Side-chain swaps in a minibinder against a sigma-70 factor

The target is a sigma-70 family RNA polymerase sigma factor from Odoribacteraceae, or possibly one domain of it: MTEHEFNESILPLAQHIYDFAANLTGNRTDAADITQDVLFKLWNSRNELSKIKNLRAWALKITRNLYYDTVKKYKPLYNEAQMFLHEQGASDLMTTIDNQETAALVRQIIETLPDTQREVILLREVEELEYDEIAQITGLGLNNIRTILSRARSRVKELLVKKYKISKYD

The starting binder has 65 residues: PPPRGPDGKTAAERERERREEIRRQREIGLAALAMVDLLSEGIETEEEYQVERAKAIRYLAALAQ

This is the structural model for those sequences.
């Protein structure tokens, strides 16, 4: 892959890499560092990228692996994010529907999920990857992915309902 | 000054606009997850879930315009 081909096909992935890393880490500085490292790894392997069917999914696999090898190894984010969510006021956040505010709330809830649930729901719902692509990134079987998604979605619903008392008739 | 393309925008302006659009689409996707989880009942399959999510995305995108 030439430098021109790299700039056309790989550099546009930088925002996808950054967003996924930010959602995994909950930290913009860590996400930026991970993104830079992922782009560097892709550049160094650029002559092997033509064999890869979905370059975005491949980049996200590198991002996931780097997260577990660096940031997660030293500071488990799950416990800290769960503590922050538990302390928030419930009813004040849902008085006005706003895409930006709702997205921020969902992002906070996702940060409280166990690692496997968090990565799978991000890959399916934010990155919009197919089950077989998620299986290749995570090493999980297809039935496991279905079960994990169901649990993650139920936990998100549970926290939204309990914390913010959202219902059809409220 | 950096050259402008046929649309009257610099390369830097186009890249910033692309980043902002991706961010807005991601926000809509996360908001749609909340809508489907909170407002939809009787979803038994992944296919049904994705149908409802697509409806929610179209609805929220229309409101954002």
């Amino acid at each position: 892959m030439t430098e021109h081909e790299f700039n056309e096909s790989i550099l546009p992935l930088a925002q996808h890499i950054y967003d996924f890393a930010a959602n995994l880490t909950g930290n913009r500085t860590d996400a930026a560092d991970i993104t830079q490292d992922v782009l560097f790894k892709l550049w160094n392997s650029r002559n092997e990228l033509s064999k890869i069917k979905n370059l975005r999914a491949w980049a996200l696999k590198i991002t996931r692996n780097l997260y577990y090898d660096t940031v997660k190894k030293y500071k488990p984010l799950y416990n800290e994010a769960q503590m922050f969510l538990h302390e928030q006021g419930a009813s004040d956040l849902m008085t006005t529907i706003d895409n930006q505010e709702t997205a921020a709330l969902v992002r906070q809830i996702i940060e409280t999920l166990p690692d496997t649930q968090r990565e799978v729901i991000l890959l399916r719902e934010v990155e919009e990857l197919e089950y077989d692509e998620i299986a290749q990134i995570t090493g999980l079987g297809l039935n496991n992915i279905r079960t994990i998604l169901s649990r993650a979605r139920s936990r998100v619903k549970e926290l939204l309902v309990k914390k913010y008392k959202i219902s059809k008739y409220d | 000054p950096p050259p402008r393309g046929p649309d009257g925008k610099t390369a830097a302006e186009r890249e910033r606009e692309r980043r902002e659009e991706i961010r807005r689409q991601r926000e809509i996707g996360l908001a749609a997850l909340a809508m489907v989880d909170l407002l939809s009942e009787g979803i038994e399959t992944e296919e049904e879930y994705q149908v409802e999510r697509a409806k929610a995305i179209r609805y929220l995108a229309a409101l954002a315009q």

The site is mostly helical. On the target, a nonpolar surface including Ala103, Val106, Ile121, Val126, Val156 and Leu160 is bordered by acidic Asp19, Glu125, Glu127 and Glu128 and basic Arg124, Arg153 and Lys157. The binder meets it with two helices. All structures and binding effects here are predictions and may be mistaken.

The first mutant combines Leu30His and Asp37Met in the binder's first helix, and ranks level with the start. His30 keeps leucine's contacts with target Ala103, Val106 and Val126 but loses Arg107, while Met37 adds target Arg153 to the existing Lys157 contact. The effects may be small or may cancel. The start remains the running best.

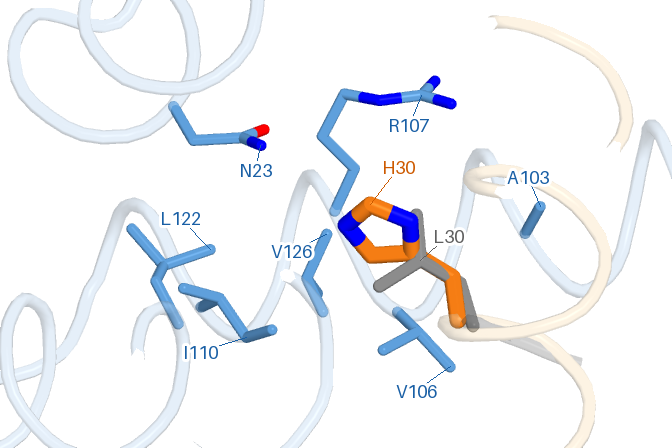
Leu30His near target Ala103, Val106 and Val126, with the old side chain gray, the new one orange and target residues blue. The close-ups each come from a single predicted structure, whose polar contacts are dashed; the text goes by what most predictions agree on, which may be fewer bonds.

Leu39Tyr, also in the first helix, is favored by the calculation. The leucine has no lasting contact with the target, whereas the tyrosine lies against target Met94. Aromatic rings pair well with methionine, which may contribute to the gain. This mutant becomes the running best.

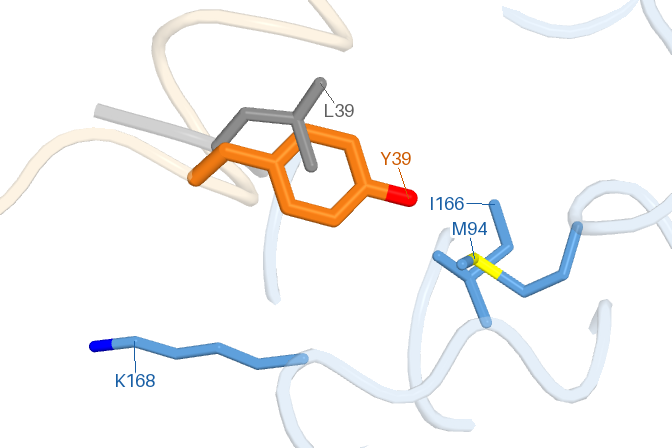
Leu39Tyr with target Met94, Ile166 and Lys168.

Glu27Gln with Tyr49Phe is predicted to weaken binding greatly and is dropped. In the running best, binder Glu27 rests on target Gln100 and Ala103, and Tyr49, in the second helix, on target Glu125 and Arg153. The swaps remove a charge and a hydroxyl. The mutant cannot be placed reliably on the target, so contacts cannot show which loss matters.

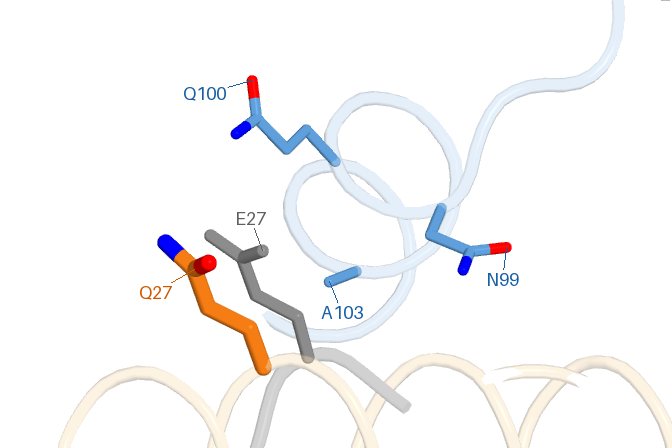
Glu27Gln with target Asn99, Gln100 and Ala103.

Arg26Met with Leu30Trp ranks far lower and is discarded. Binder Arg26 forms salt bridges to target Asp19 and Glu127 and a hydrogen bond to His16, which methionine cannot reproduce. Tryptophan may also be too bulky for Leu30's place against target Ala103, Val106 and Val126. With no dependable model of this complex, either explanation is conjecture.

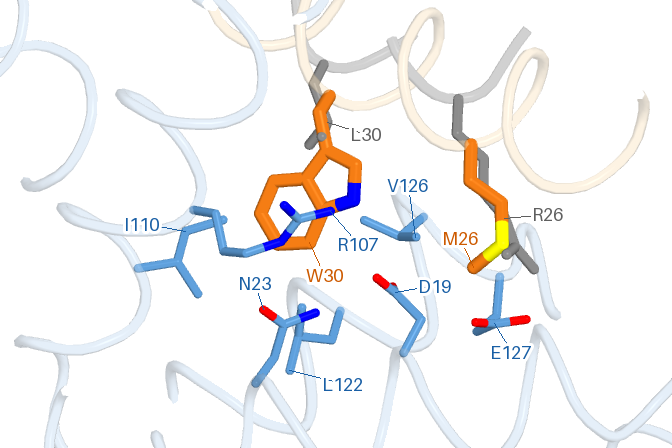
Leu30Trp and Arg26Met among target Asp19, Val126 and Glu127.

The calculation strongly favors Gly29Arg, which joins the running best. Glycine offers the target nothing from this spot in the first helix. Arginine lies along target Val126, hydrogen-bonds to its backbone and forms a salt bridge with Glu128. A long, positive side chain seems well matched to this acidic edge, and replacing glycine may also steady the helix.

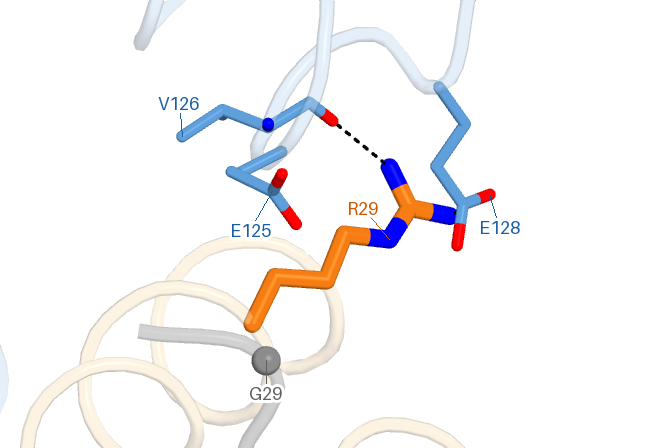
Gly29Arg with target Glu125, Val126 and Glu128.

Arg26Lys with Asp37Leu is predicted to strengthen binding, and both swaps are carried forward. Lys26 preserves the salt bridges to target Asp19 and Glu127, with a hydrogen bond to His16 in place of one to Asn23. Leu37 gives up aspartate's backbone-mediated hydrogen bonds with target Lys157 but nestles against Val156 and the side chains of Arg153 and Lys157, whose long stems suit a nonpolar partner. Neither swap can be credited separately.

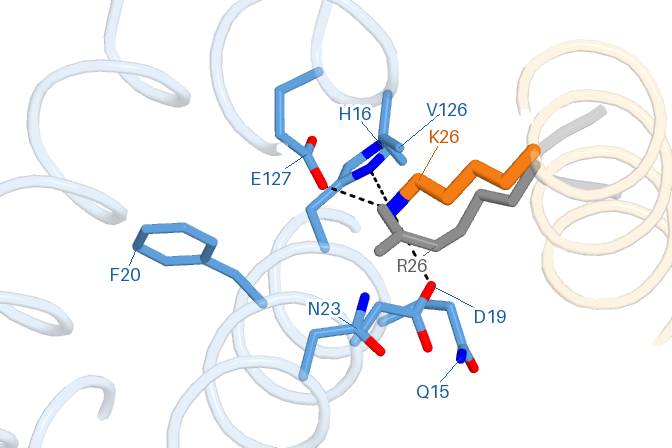
Arg26Lys near target His16, Asp19, Asn23 and Glu127.

Leu38Asp with Tyr49Asp is heavily disfavored and is not kept. Binder position 38 leaves the nonpolar target pair Leu160 and Val161 for Met94. Asp49 gains a salt bridge to target Arg153, but replaces tyrosine's hydrogen bond to Glu125 with a meeting of like charges. Binder Arg53 also loses its hold on the Glu125 backbone. Lost packing and repulsion could both contribute.

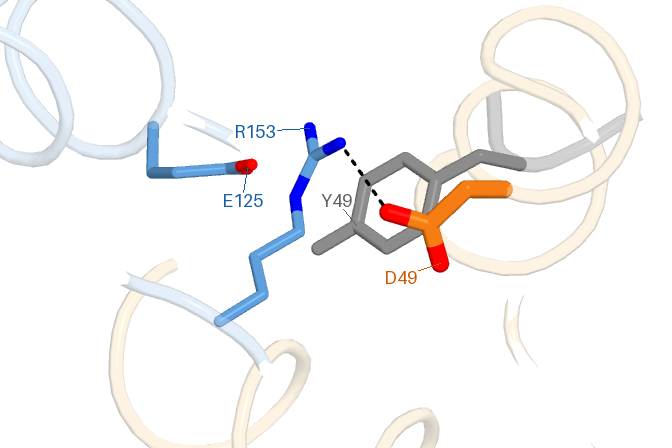
Tyr49Asp with target Glu125 and Arg153.

Glu27Gln alone leaves the ranking essentially unchanged, so the running best stands. Glutamine touches target Gln100 and Ala103 just as glutamate does, suggesting that the charge is dispensable. This casts suspicion on Tyr49Phe in the earlier pair, although the binder has changed since then.

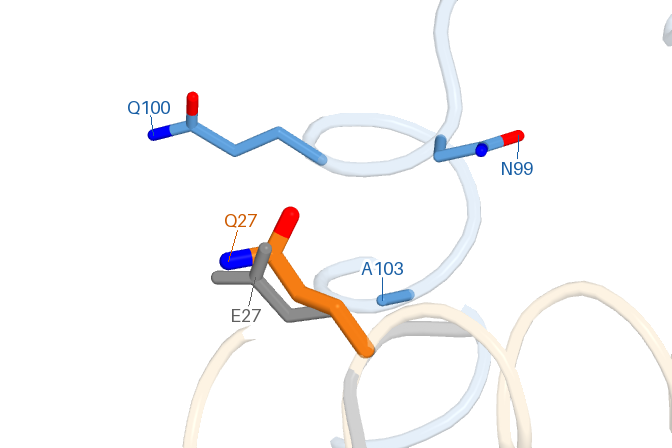
Glu27Gln beside target Gln100 and Ala103.

Leu33Asp with Arg53Glu ranks lower and is set aside. Binder position 33, in the first helix, loses its packing on target Ile121. Position 53, in the second, loses salt bridges to target Glu125 and Glu128 and a hydrogen bond to the Glu125 backbone. Both new carboxylates sit near Glu125, so repulsion is a plausible part of the shared cost.

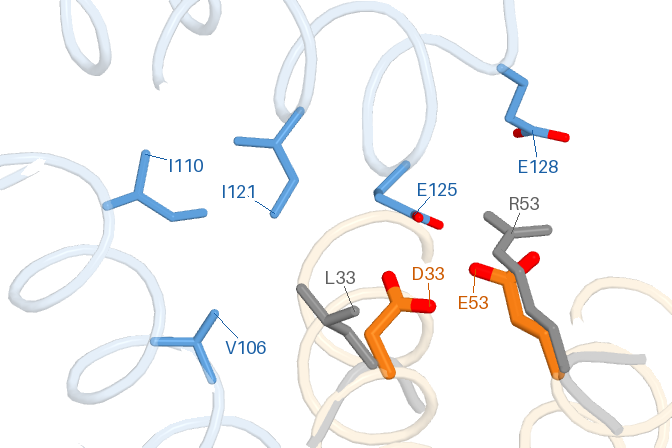
Leu33Asp and Arg53Glu near target Ile121, Glu125 and Glu128.

For Ala31His with Tyr49Asp, the calculation predicts much weaker binding, and neither swap is retained. His31 keeps alanine's contacts with target Asn99 and Thr102 and adds a hydrogen bond to Asn99. Asp49 has no persistent partner, and binder Leu33 and Arg53 lose contacts too. Every mutant so far that replaces Tyr49 falls sharply, which implicates the tyrosine, though always alongside another swap.

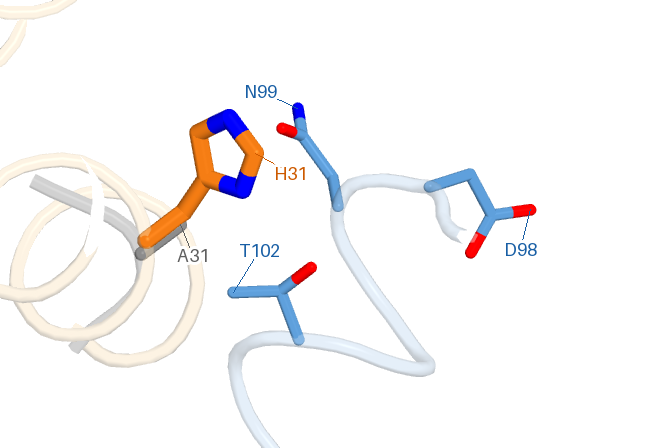
Ala31His with target Asp98, Asn99 and Thr102.

Arg19Glu with Leu30Met makes no appreciable difference to the ranking and is not adopted. Binder Arg19 leans on target Gln15, which glutamate only grazes. Met30 covers target Ala103, Val106 and Val126 as leucine does, and also reaches Arg107. A flexible nonpolar side chain appears to serve about equally well there.

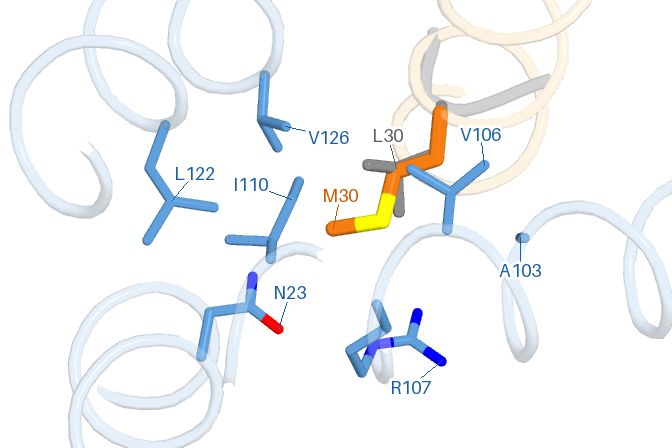
Leu30Met near target Ala103, Val106, Arg107 and Val126.

Lys26His with Leu37Ser ranks alongside the running best, which stays as it is. His26 loses the salt bridges but hydrogen-bonds to target Asp19 and packs against His16 and Val126. Ser37 retains only target Lys157, while binder Leu33 picks up Val156. These replacement contacts may compensate; neither lysine's charge nor leucine's bulk appears indispensable.

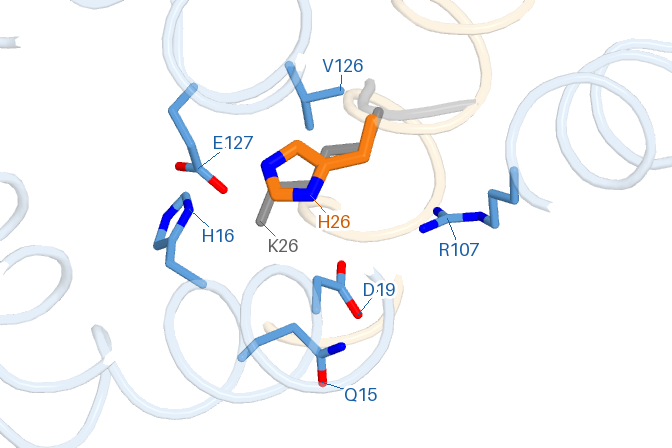
Lys26His near target His16, Asp19, Val126 and Glu127.

Tyr39Glu is neutral in the calculation, and tyrosine stays. The ring touches target Met94 and Ile166, while glutamate finds no regular partner. Given the earlier gain from tyrosine, the contacts do not explain why losing it costs so little. The interface may now depend less on this position.

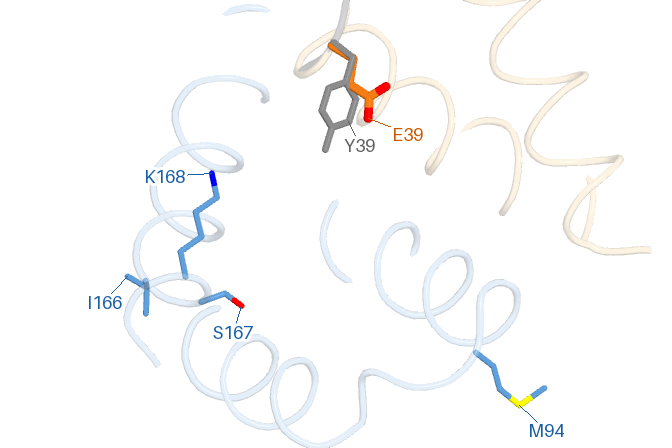
Tyr39Glu with target Met94, Ile166 and Lys168.

Met35Asn with Leu37Glu has little predicted effect on binding and is not kept. Asn35 loses methionine's contact with target Met94. Glu37 still lies along target Arg153 and Lys157, though without a salt bridge, and binder Leu33 again takes up the vacated Val156. Position 37 seems to accept quite varied chemistry.

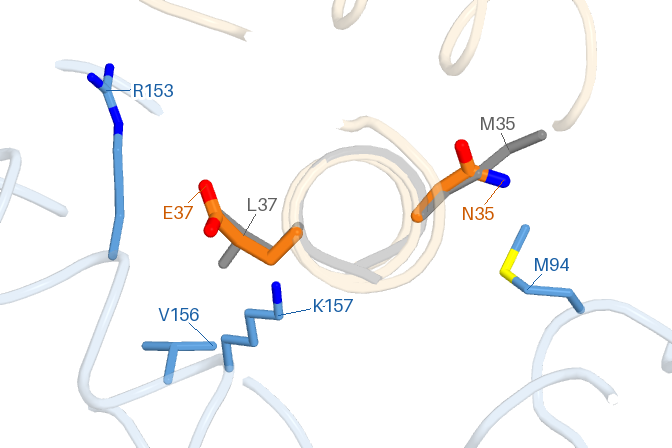
Leu37Glu and Met35Asn with target Met94, Arg153, Val156 and Lys157.

The ranking holds steady for Glu27Arg with Leu60Val, leaving the running best in place. Arg27 keeps target Ala103 but loses Gln100. In the second helix, Leu60 only brushes target Asn99, whereas Val60 packs against it and hydrogen-bonds to it through the binder backbone. Tolerance of a charge reversal fits a mainly packing role for position 27.

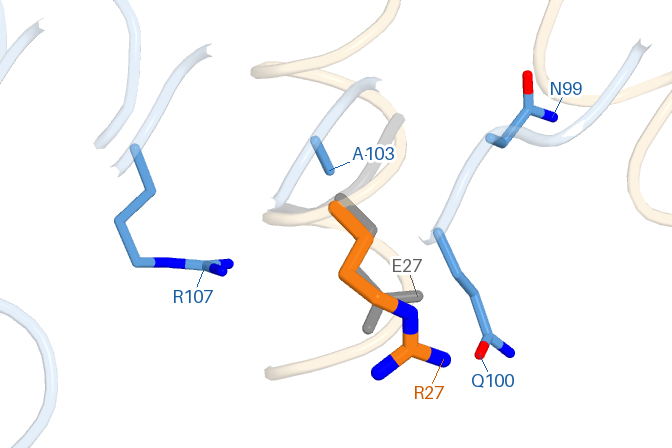
Glu27Arg near target Gln100, Ala103 and Arg107.

Leu63Val, near the end of the binder's second helix, is neither favored nor disfavored and is not carried forward. Valine touches target Ile97, where leucine has no consistent contact. This peripheral packing is apparently too modest to matter.

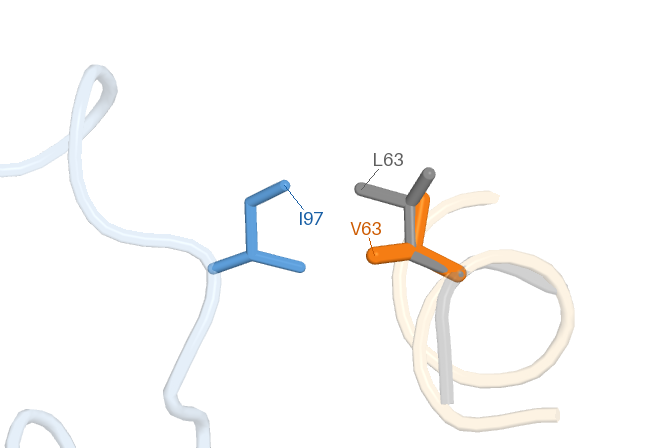
Leu63Val with target Ile97.

With Leu38Ile, predicted binding stays about the same, and leucine is retained. Isoleucine keeps target Leu160 and exchanges Val161 for Ile166, Ser167 and Lys168, while binder Glu41 gains a salt bridge to Lys168. Either branched nonpolar residue seems adequate, and the wider reach brings no clear benefit.

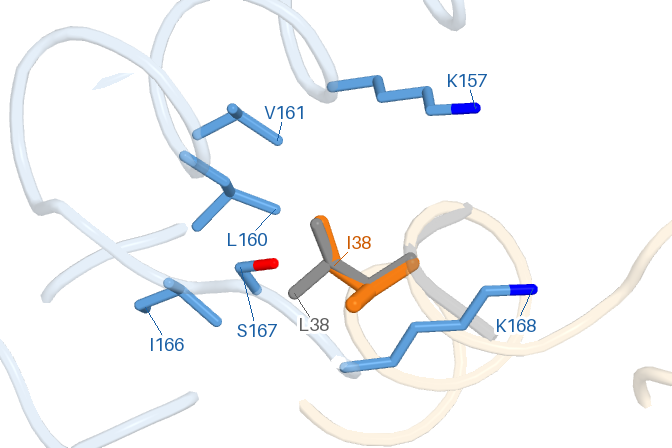
Leu38Ile near target Leu160, Val161, Ile166 and Lys168.

Leu30Phe ranks about even with the running best and does not replace it. The ring keeps target Ala103, Val106 and Val126 and extends to Arg107, Ile110 and Leu122. There is evidently room for a larger side chain, but the contacts do not explain why filling it earns nothing.

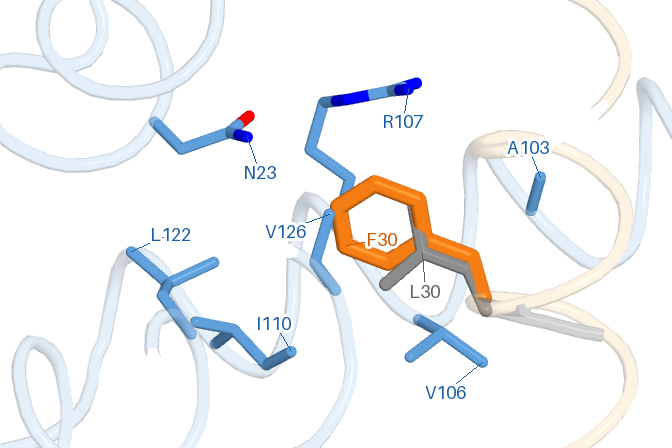
Leu30Phe among target Val106, Arg107, Ile110, Leu122 and Val126.

Met35Thr leaves the prediction much as it was and is not adopted. Like asparagine at this binder position, the shorter threonine loses touch with target Met94, suggesting that this contact contributes little.

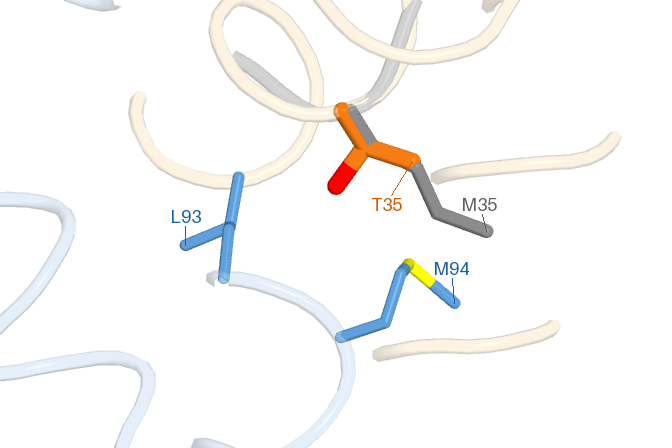
Met35Thr with target Leu93 and Met94.

The best design overall carries Arg26Lys, Gly29Arg, Asp37Leu and Leu39Tyr. It ranks far higher than the start, and its interface is predicted with confidence: PPPRGPDGKTAAERERERREEIRRQKEIRLAALAMVLLYSEGIETEEEYQVERAKAIRYLAALAQ

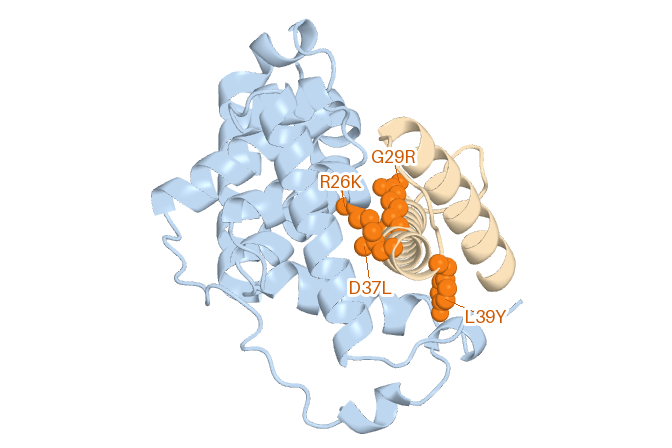
The final complex, with the target pale blue, the binder pale orange and side chains that differ from the start as orange spheres.

The predictions favor a binder that complements the target's acidic stretch from Glu125 to Glu128. The clearest single gain is arginine at binder position 29, reaching target Glu128 and the Val126 backbone. Binder Arg53 and Tyr49 engage target Glu125 from the second helix and look worth preserving, though the evidence comes from paired swaps. Position 26 suits a hydrogen-bond donor facing target Asp19, with lysine, arginine and histidine all workable. Binder Glu46 pairs with target Arg124 and Arg153, but its importance is untested.

Along the first helix, the models favor nonpolar packing from binder position 33 onto target Ile121 and from position 38 onto Leu160. Position 30 covers target Ala103, Val106 and Val126, with leucine, methionine or phenylalanine serving similarly. Leu37 and Tyr39 arrive with gains but later prove replaceable, and binder positions 19, 27, 35, 60 and 63 tolerate the swaps tried.

The combinations to avoid, by these predictions, put acids near target Glu125 at binder positions 33, 49 or 53, pair the loss of Tyr49 with another swap such as Leu38Asp, or join Met26 with Trp30. Extra contacts alone do not reliably raise a design's rank.